Side-chain replacements in a minibinder against a VapC toxin

The starting design is an 88-residue minibinder that lays three strands across a largely helical face of its target, a VapC family toxin from a type II toxin-antitoxin system of Cyanophyceae.

Target sequence: MKSVFADTGYWIALLDPNDTLHVKALDVSIALEFERIITSEMVLAEVLNYFAHRGSFLRVAAVSLIRSLRSNFSIEIISHTAINLFQQALELYEQRPDKS

Starting binder sequence: SFRKELREELKEAVEELKEEGEAEDKEVATEVLEEAVKELLKEENGGEDDVENFVFPHTSLDENGERRLYVLVFPEQGSFVFKFNLDN

Backbone model:
């Protein structure tokens, strides 16, 4: 299974019909239908901020998208909390003399 | 698979929109496509899912000038994008 990271620009282009990469983003999304998509809470927060004042239609579309991503087991959303837990585990690993 | 069932349900609704000449009417297309998805969800969830504003159609021209309809669908089962050719 292949994994692909989706950044803020991808989601914005996907939702915004006036984005110059809109159609390309739609075609990419279709091409990725069998792939695992990875994104992050930070990315999704940026998407929400981008669409916050661009009219009710796009704001609702952004909320709907994000809600569906959070429910989708094929989408991995890297959280700030999970990153902190990994950093804590790495620090604990580094402190072990035998690095076990 | 759910995606395949969703595509087939949407395809039937898109063919209806094409026949009536309404596939490029965003408001009509949204209403028809949303109803089609809701009917599929009723069969699977027993009418449990009553989410509004989860289907977003968009028409465009491809690089060859053919009309196409993209349908973005955001049910709780996942995020989906489908492409339908309006000129075939």
């Amino acid at each position: 299974m292949k994994s692909v990271f989706a950044d803020t620009g991808y989601w914005i282009a996907l939702l915004d019909p006036n984005d110059t990469l809109h159609v390309k983003a739609l075609d990419v999304s279709i091409a990725l239908e069998f792939e695992r998509i990875i994104t992050s809470e930070m990315v999704l927060a940026e998407v929400l901020n981008y669409f916050a004042h661009r009219g009710s239609f796009l704001r609702v579309a952004a909320v709907s998208l994000i809600r569906s991503l959070r429910s989708n087991f094929s989408i991995e959303i890297i959280s700030h909390t999970a990153i902190n837990l990994f950093q804590q585990a790495l620090e604990l690993y580094e402190q072990r003399p035998d690095k076990s | 698979s759910f995606r395949k069932e969703l595509r087939e349900e949407l395809k039937e609704a898109v063919e209806e929109l094409k026949e009536e000449g309404e596939a490029e009417d965003k408001e009509v297309a949204t209403e028809v496509l949303e109803e089609a998805v809701k009917e599929l969800l009723k069969e699977e969830n027993g009418g449990e899912d009553d989410v509004e504003n989860f289907v977003f159609p968009h028409t465009s021209l491809d690089e060859n000038g053919e009309r196409r309809l993209y349908v973005l669908v955001f049910p709780e089962q996942g995020s989906f994008v489908f492409k339908f050719n309006l000129d075939n």

The binder's strands reach from the target helix bearing Leu26, Asp27 and Ile30 to the one bearing Phe57, Ser64 and Ser68. All structures and rankings here are computed, and none has been checked by experiment. Every replacement is made in the binder, on the current lead, meaning the best design so far.

1. What does Tyr70Lys do to a strand residue that lies against target Val23, Leu26, Asp27 and Ile30 and hydrogen-bonds to Asp27? The mutant ranks far worse than the start, with no reliable placement on the target. Lysine could pair with aspartate, but probably cannot supply the ring's broad packing surface.

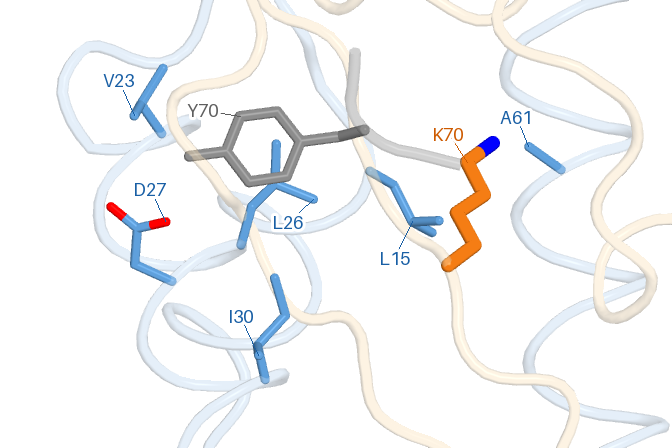
Tyr70Lys is overlaid on the lead's pose, with the old side chain gray, the new one orange, and target residues including Val23, Leu26, Asp27 and Ile30 blue. Here and below, any dashes link polar atoms that lie close in one sampled model; the description keeps to bonds found in a majority of the models.

2. Binder Phe74 rests on target Leu15, Ser64 and Leu65, so how does another ring fare in Phe74His? It is disfavored by the calculation, and the binding geometry becomes uncertain. A polar ring may be a poor partner for the leucines.

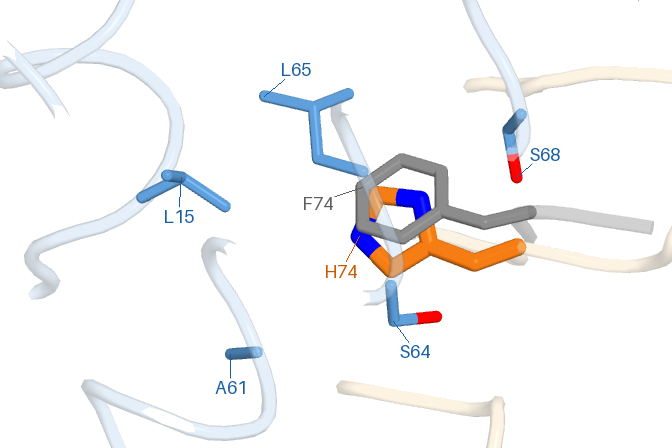
Phe74His is shown with target Leu15, Ser64 and Leu65.

3. Does Gln77Ser matter, at a loop position without a steady target contact? The ranking is essentially unchanged, and the start remains the current lead. Serine only grazes target Ser71, so little seems gained or lost.

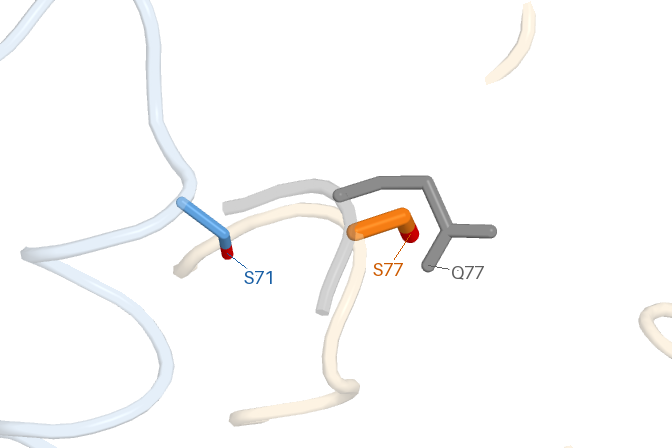
Gln77Ser appears beside target Ser71.

4. What about Arg3Met + Phe74Asn + Gln77Gly + Lys83Glu, which alters those last two positions along with the salt bridges from binder Arg3 to target Glu33 and binder Lys83 to target Asp27? This ranks far worse and yields no dependable complex. Lost charge pairing and lost packing could both contribute.

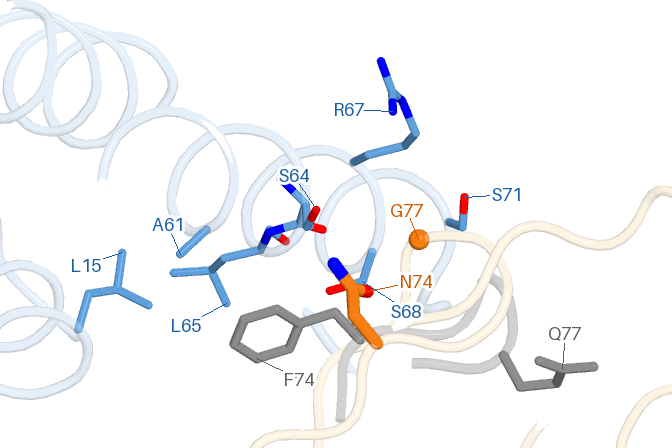
Phe74Asn and Gln77Gly are overlaid on the lead's pose near target Leu15, Leu65 and Ser71.

5. What happens when Lys83Gln alone removes the charge facing target Asp27? The mutant ranks worse, and its placement is unsettled. Since glutamine is still long and polar, the positive charge probably matters.

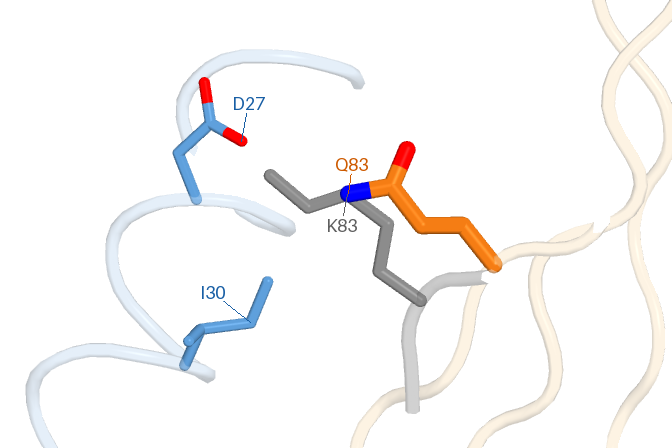
Lys83Gln is shown with target Asp27 and Ile30.

6. And Arg3Ala, in the first helix, where arginine both packs and pairs with target Glu33? The calculation strongly disfavors it. No clear binding mode emerges, suggesting that this salt bridge helps hold the binder in register.

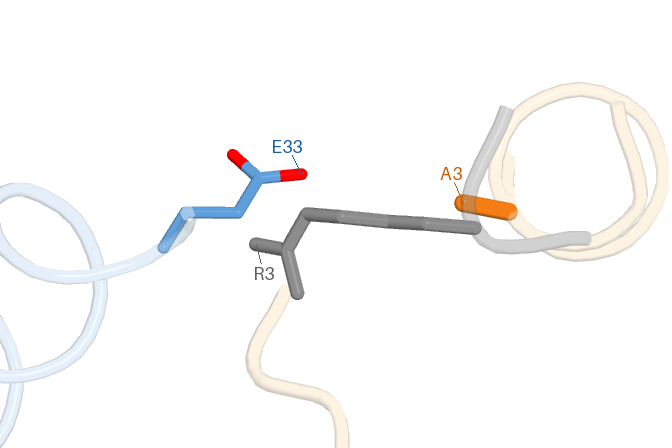
Arg3Ala appears beside target Glu33.

7. How does Lys26Phe + Asn53Thr + His58Tyr + Val81Ser fare, when the old residues touch, respectively, target Phe57, Val60 and Ser64, Pro17 and His22, and Ser29 and Ile30? It ranks worse, so the start still leads. Without a trustworthy structure, the loss cannot be traced to any one replacement.

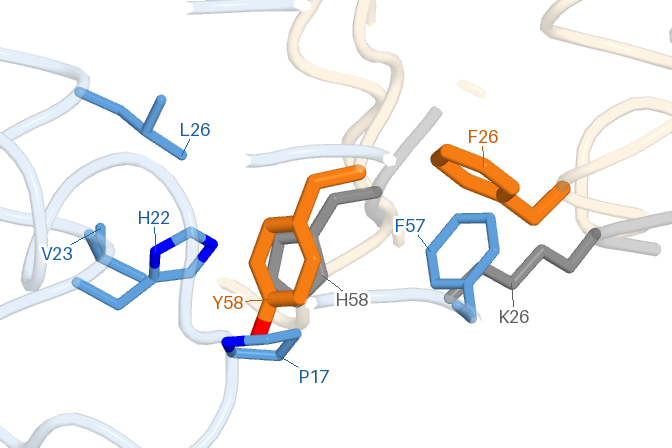
His58Tyr and Lys26Phe are shown with target Pro17, His22 and Phe57.

8. What if Phe74Ile puts a branched aliphatic group where the ring meets target Leu15, Ser64 and Leu65? This ranks better and becomes the current lead. Isoleucine keeps the Ser64 and Leu65 contacts, while binder His58 and Val81 gain target Leu26 and binder Gln77 gains target Ser71. Binder Lys26, His58 and Leu72 lose their packing against target Phe57, Pro17 and Leu26, respectively. A smaller but still nonpolar residue may let the sheet settle differently.

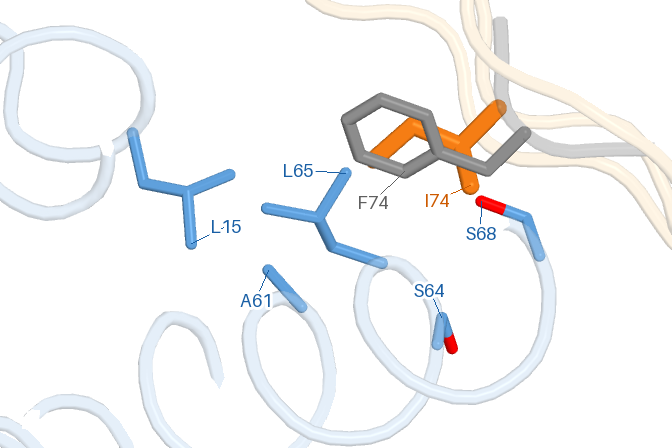
Phe74Ile is shown with target Leu15, Ser64 and Leu65.

9. Binder Leu72 now only brushes target Leu14 and Leu15, so what follows from trimming it with Leu72Val? The mutant is disfavored. Valine just reaches target Leu26, and such faint contacts do not explain the result.

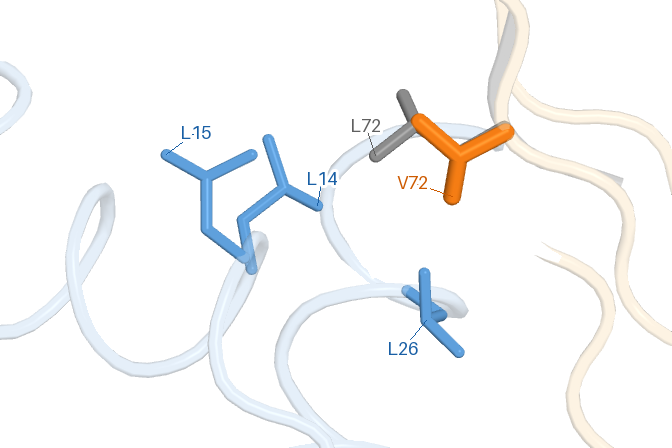
Leu72Val appears among target Leu14, Leu15 and Leu26.

10. Binder Phe54 covers target Val60 and Ser64, binder Phe56 covers target Phe57 and Ala61, and binder Glu76 and Gln77 lie by target Ser71. Where does Phe54Arg + Phe56Met + Glu76Asp + Gln77Val land? The calculation favors it, and all four are carried forward. Arginine retains only Ser64, methionine keeps its predecessor's partners, aspartate stays marginal, and valine adds target Asn72. That extra packing may help, but no replacement is tested alone here.

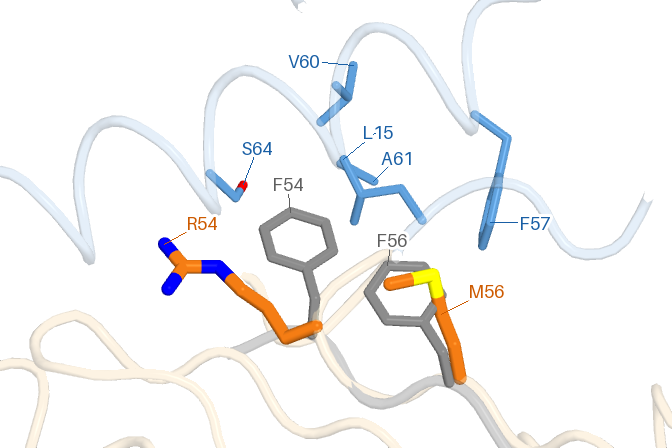
Phe56Met and Phe54Arg are shown with target Phe57, Val60, Ala61 and Ser64.

11. What does Val81Ala do where valine nestles against target Leu26, Ser29 and Ile30? It ranks far worse, leaving no credible docked arrangement. Alanine is probably too small to fill this mostly nonpolar patch.

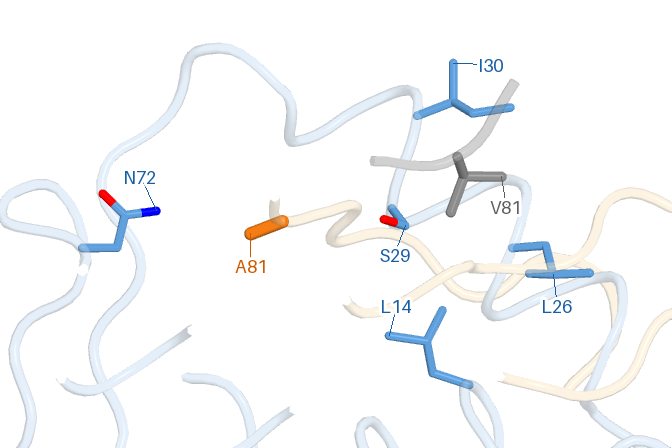
Val81Ala is overlaid on the lead's pose near target Leu26, Ser29 and Ile30.

12. How about Arg3Glu + Tyr70Arg + Pro75Leu + Gly78Pro, which changes the partner of target Glu33, the ring over target Leu26, a proline grazing target Ser68 and a glycine whose backbone bonds to that serine? This is strongly disfavored, and its contacts cannot be assigned. Charge repulsion, lost ring packing and the new proline's lack of a backbone NH are all plausible causes.

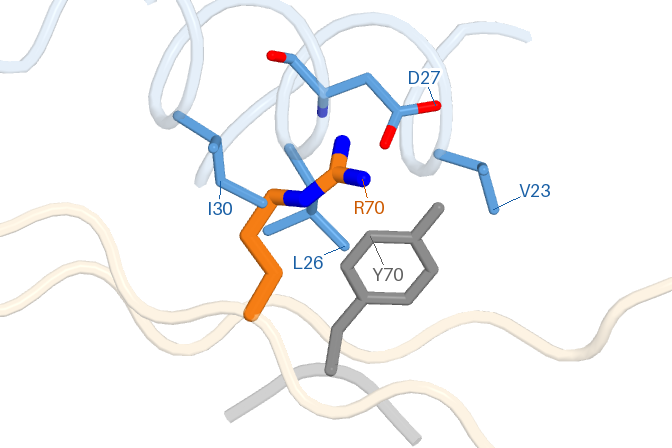
Tyr70Arg is overlaid on the lead's pose near target Val23, Leu26, Asp27 and Ile30.

13. Binder Arg54 leans on target Ser64, so what comes of restoring the starting residue with Arg54Phe? The mutant ranks better and takes over as the current lead. The ring now meets target Phe57 and Ala61, a nonpolar surface that likely suits it more than a charge. The gain in mutant 10 therefore probably came from its other replacements.

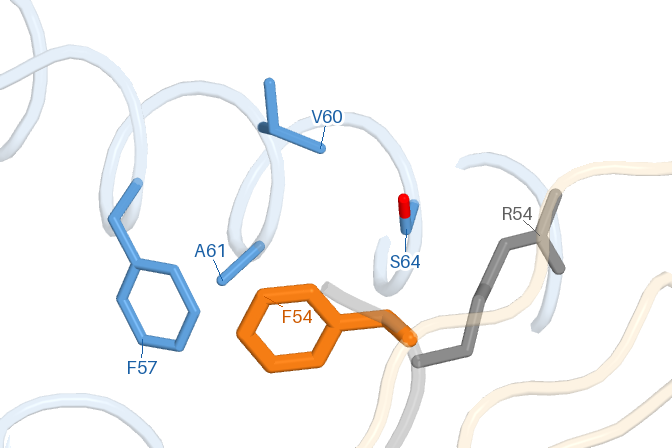
Arg54Phe is shown with target Phe57, Val60, Ala61 and Ser64.

14. What follows from Lys38Glu + His58Leu + Tyr70Lys + Ser79Thr, given that the lysine has no steady partner, the histidine meets target His22, the tyrosine spans target Val23 to Ile30, and the serine skims target Leu65 and Ser68? It ranks far worse, with no reliable orientation. Tyr70Lys was damaging alone and could suffice, though the others may contribute.

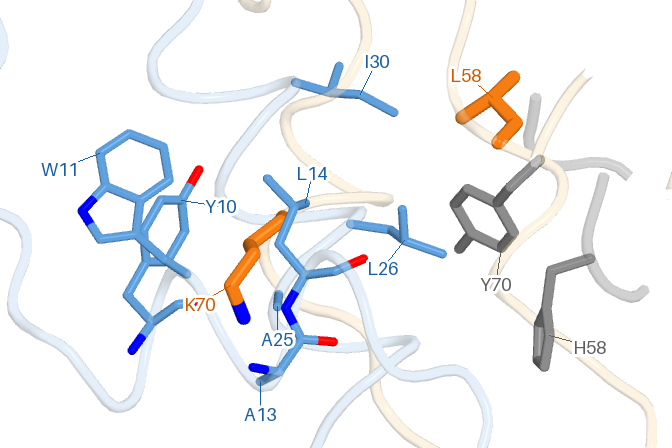
His58Leu and Tyr70Lys are overlaid on the lead's pose, with target Trp11, Leu14, Leu26 and Ile30.

15. Does Asp76Glu make a difference at a loop position with no lasting contact? The ranking holds about level, and the current lead keeps aspartate. Glutamate merely skirts target Ser68 and Ser71, apparently too lightly to count.

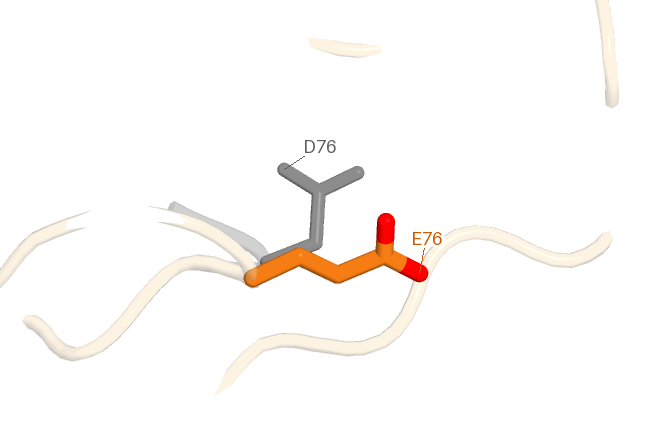
Asp76Glu is shown with no target residue near enough to draw.

16. What of Phe54Val + Tyr70Ile + Gly78Tyr + Val81Met, where the phenylalanine meets target Phe57 and Ala61, the glycine lies by target Ser68 and Ser71, and the tyrosine and valine share target Leu26 and Ile30? The calculation disfavors it heavily and settles on no convincing complex. Removing rings while adding bulk elsewhere may spoil the fit.

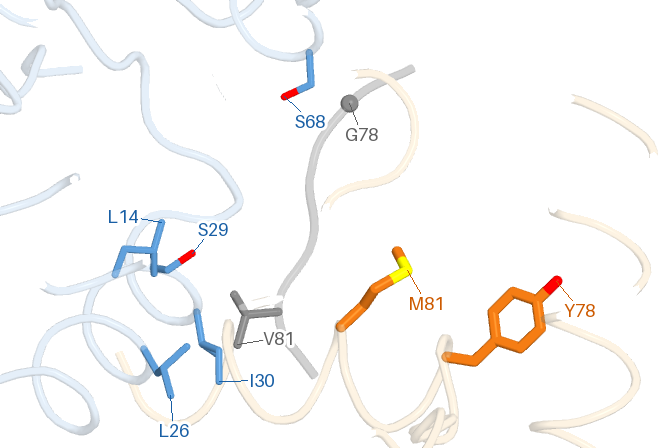
Val81Met and Gly78Tyr are overlaid on the lead's pose near target Leu26, Ile30 and Ser68.

17. How does Pro75Val + Ser79Ile fare, when the proline makes no steady contact and the serine scarcely reaches target Leu65 and Ser68? It is favored and becomes the current lead. Isoleucine packs against target Leu65, Ser68 and Leu69. The backbones of binder Val75 and Gly78 hydrogen-bond to target Ser68, and that of binder Asp76 to target Ser71. Added nonpolar burial and a backbone freed from proline may both help.

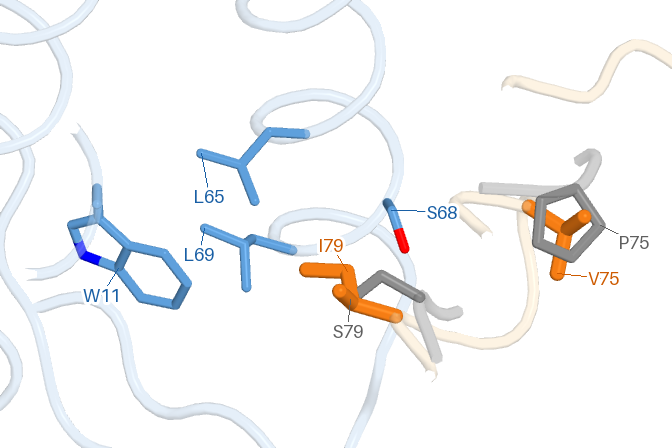
Ser79Ile and Pro75Val are shown with target Trp11, Leu65, Ser68 and Leu69.

18. What does Tyr70Asn do, putting a small amide in place of the ring that covers target Val23, Leu26 and Ile30 and bonds to Asp27? It ranks worse. Asparagine holds only Leu26, and binder Ile79 loses target Ser68. Binder Arg68 now pairs with target Asp27 and binder Lys83 reaches target Ile30, but these apparently cannot make up for the ring.

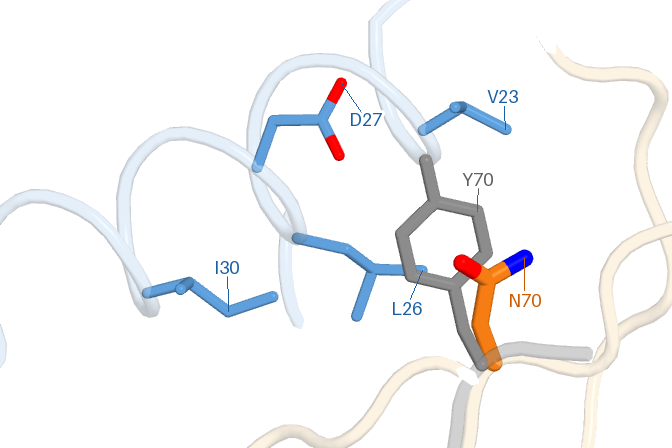
Tyr70Asn appears with target Val23, Leu26, Asp27 and Ile30.

19. Binder Ile74 sits against target Ser64 and Leu65, so what does a hydroxyl bring in Ile74Ser? The mutant ranks far worse. Serine hydrogen-bonds to target Ser64 and Ser68, while binder Gly78 loses its bond to the latter. The new bonds, which water could also provide, probably do not repay the lost nonpolar packing.

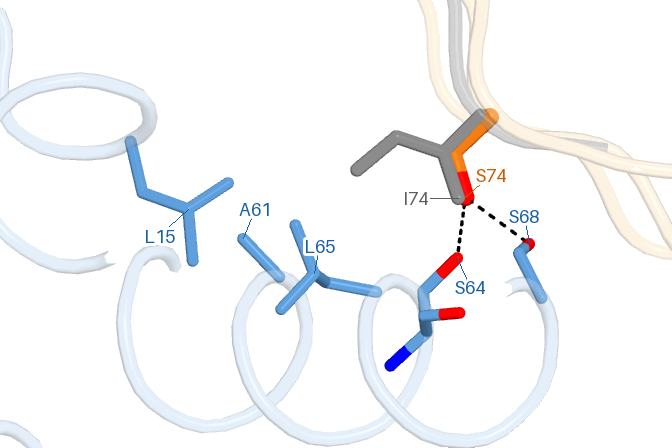
Ile74Ser is shown with target Ser64, Leu65 and Ser68.

The best design overall is mutant 17, which ranks far better than the start and has a confidently predicted interface. It carries Phe56Met + Phe74Ile + Pro75Val + Glu76Asp + Gln77Val + Ser79Ile.

Final binder sequence: SFRKELREELKEAVEELKEEGEAEDKEVATEVLEEAVKELLKEENGGEDDVENFVMPHTSLDENGERRLYVLVIVDVGIFVFKFNLDN

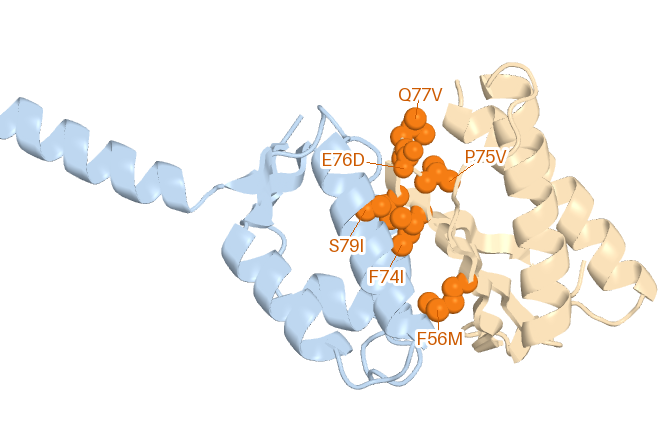
The final complex shows the target in pale blue and the binder in pale orange, with side chains that differ from the start as orange spheres.

What, then, does this target want? The predictions favor a sheet with a largely nonpolar face: binder Tyr70 and Val81 over target Leu26 and Ile30, isoleucine at binder position 74 against target Leu65, and a ring at binder position 54 beside target Phe57. Binder Ile79 and Val75 are favored as a pair, accompanied by backbone hydrogen bonds to target Ser68 and Ser71. Positive side chains at binder positions 3 and 83 are preferred opposite target Glu33 and Asp27, while binder loop positions 76 and 77 tolerate modest changes. The calculation disfavors removing those positive charges, replacing the binder's Tyr70, shrinking its Leu72 or Val81, and making its position 74 polar, even when new hydrogen bonds result.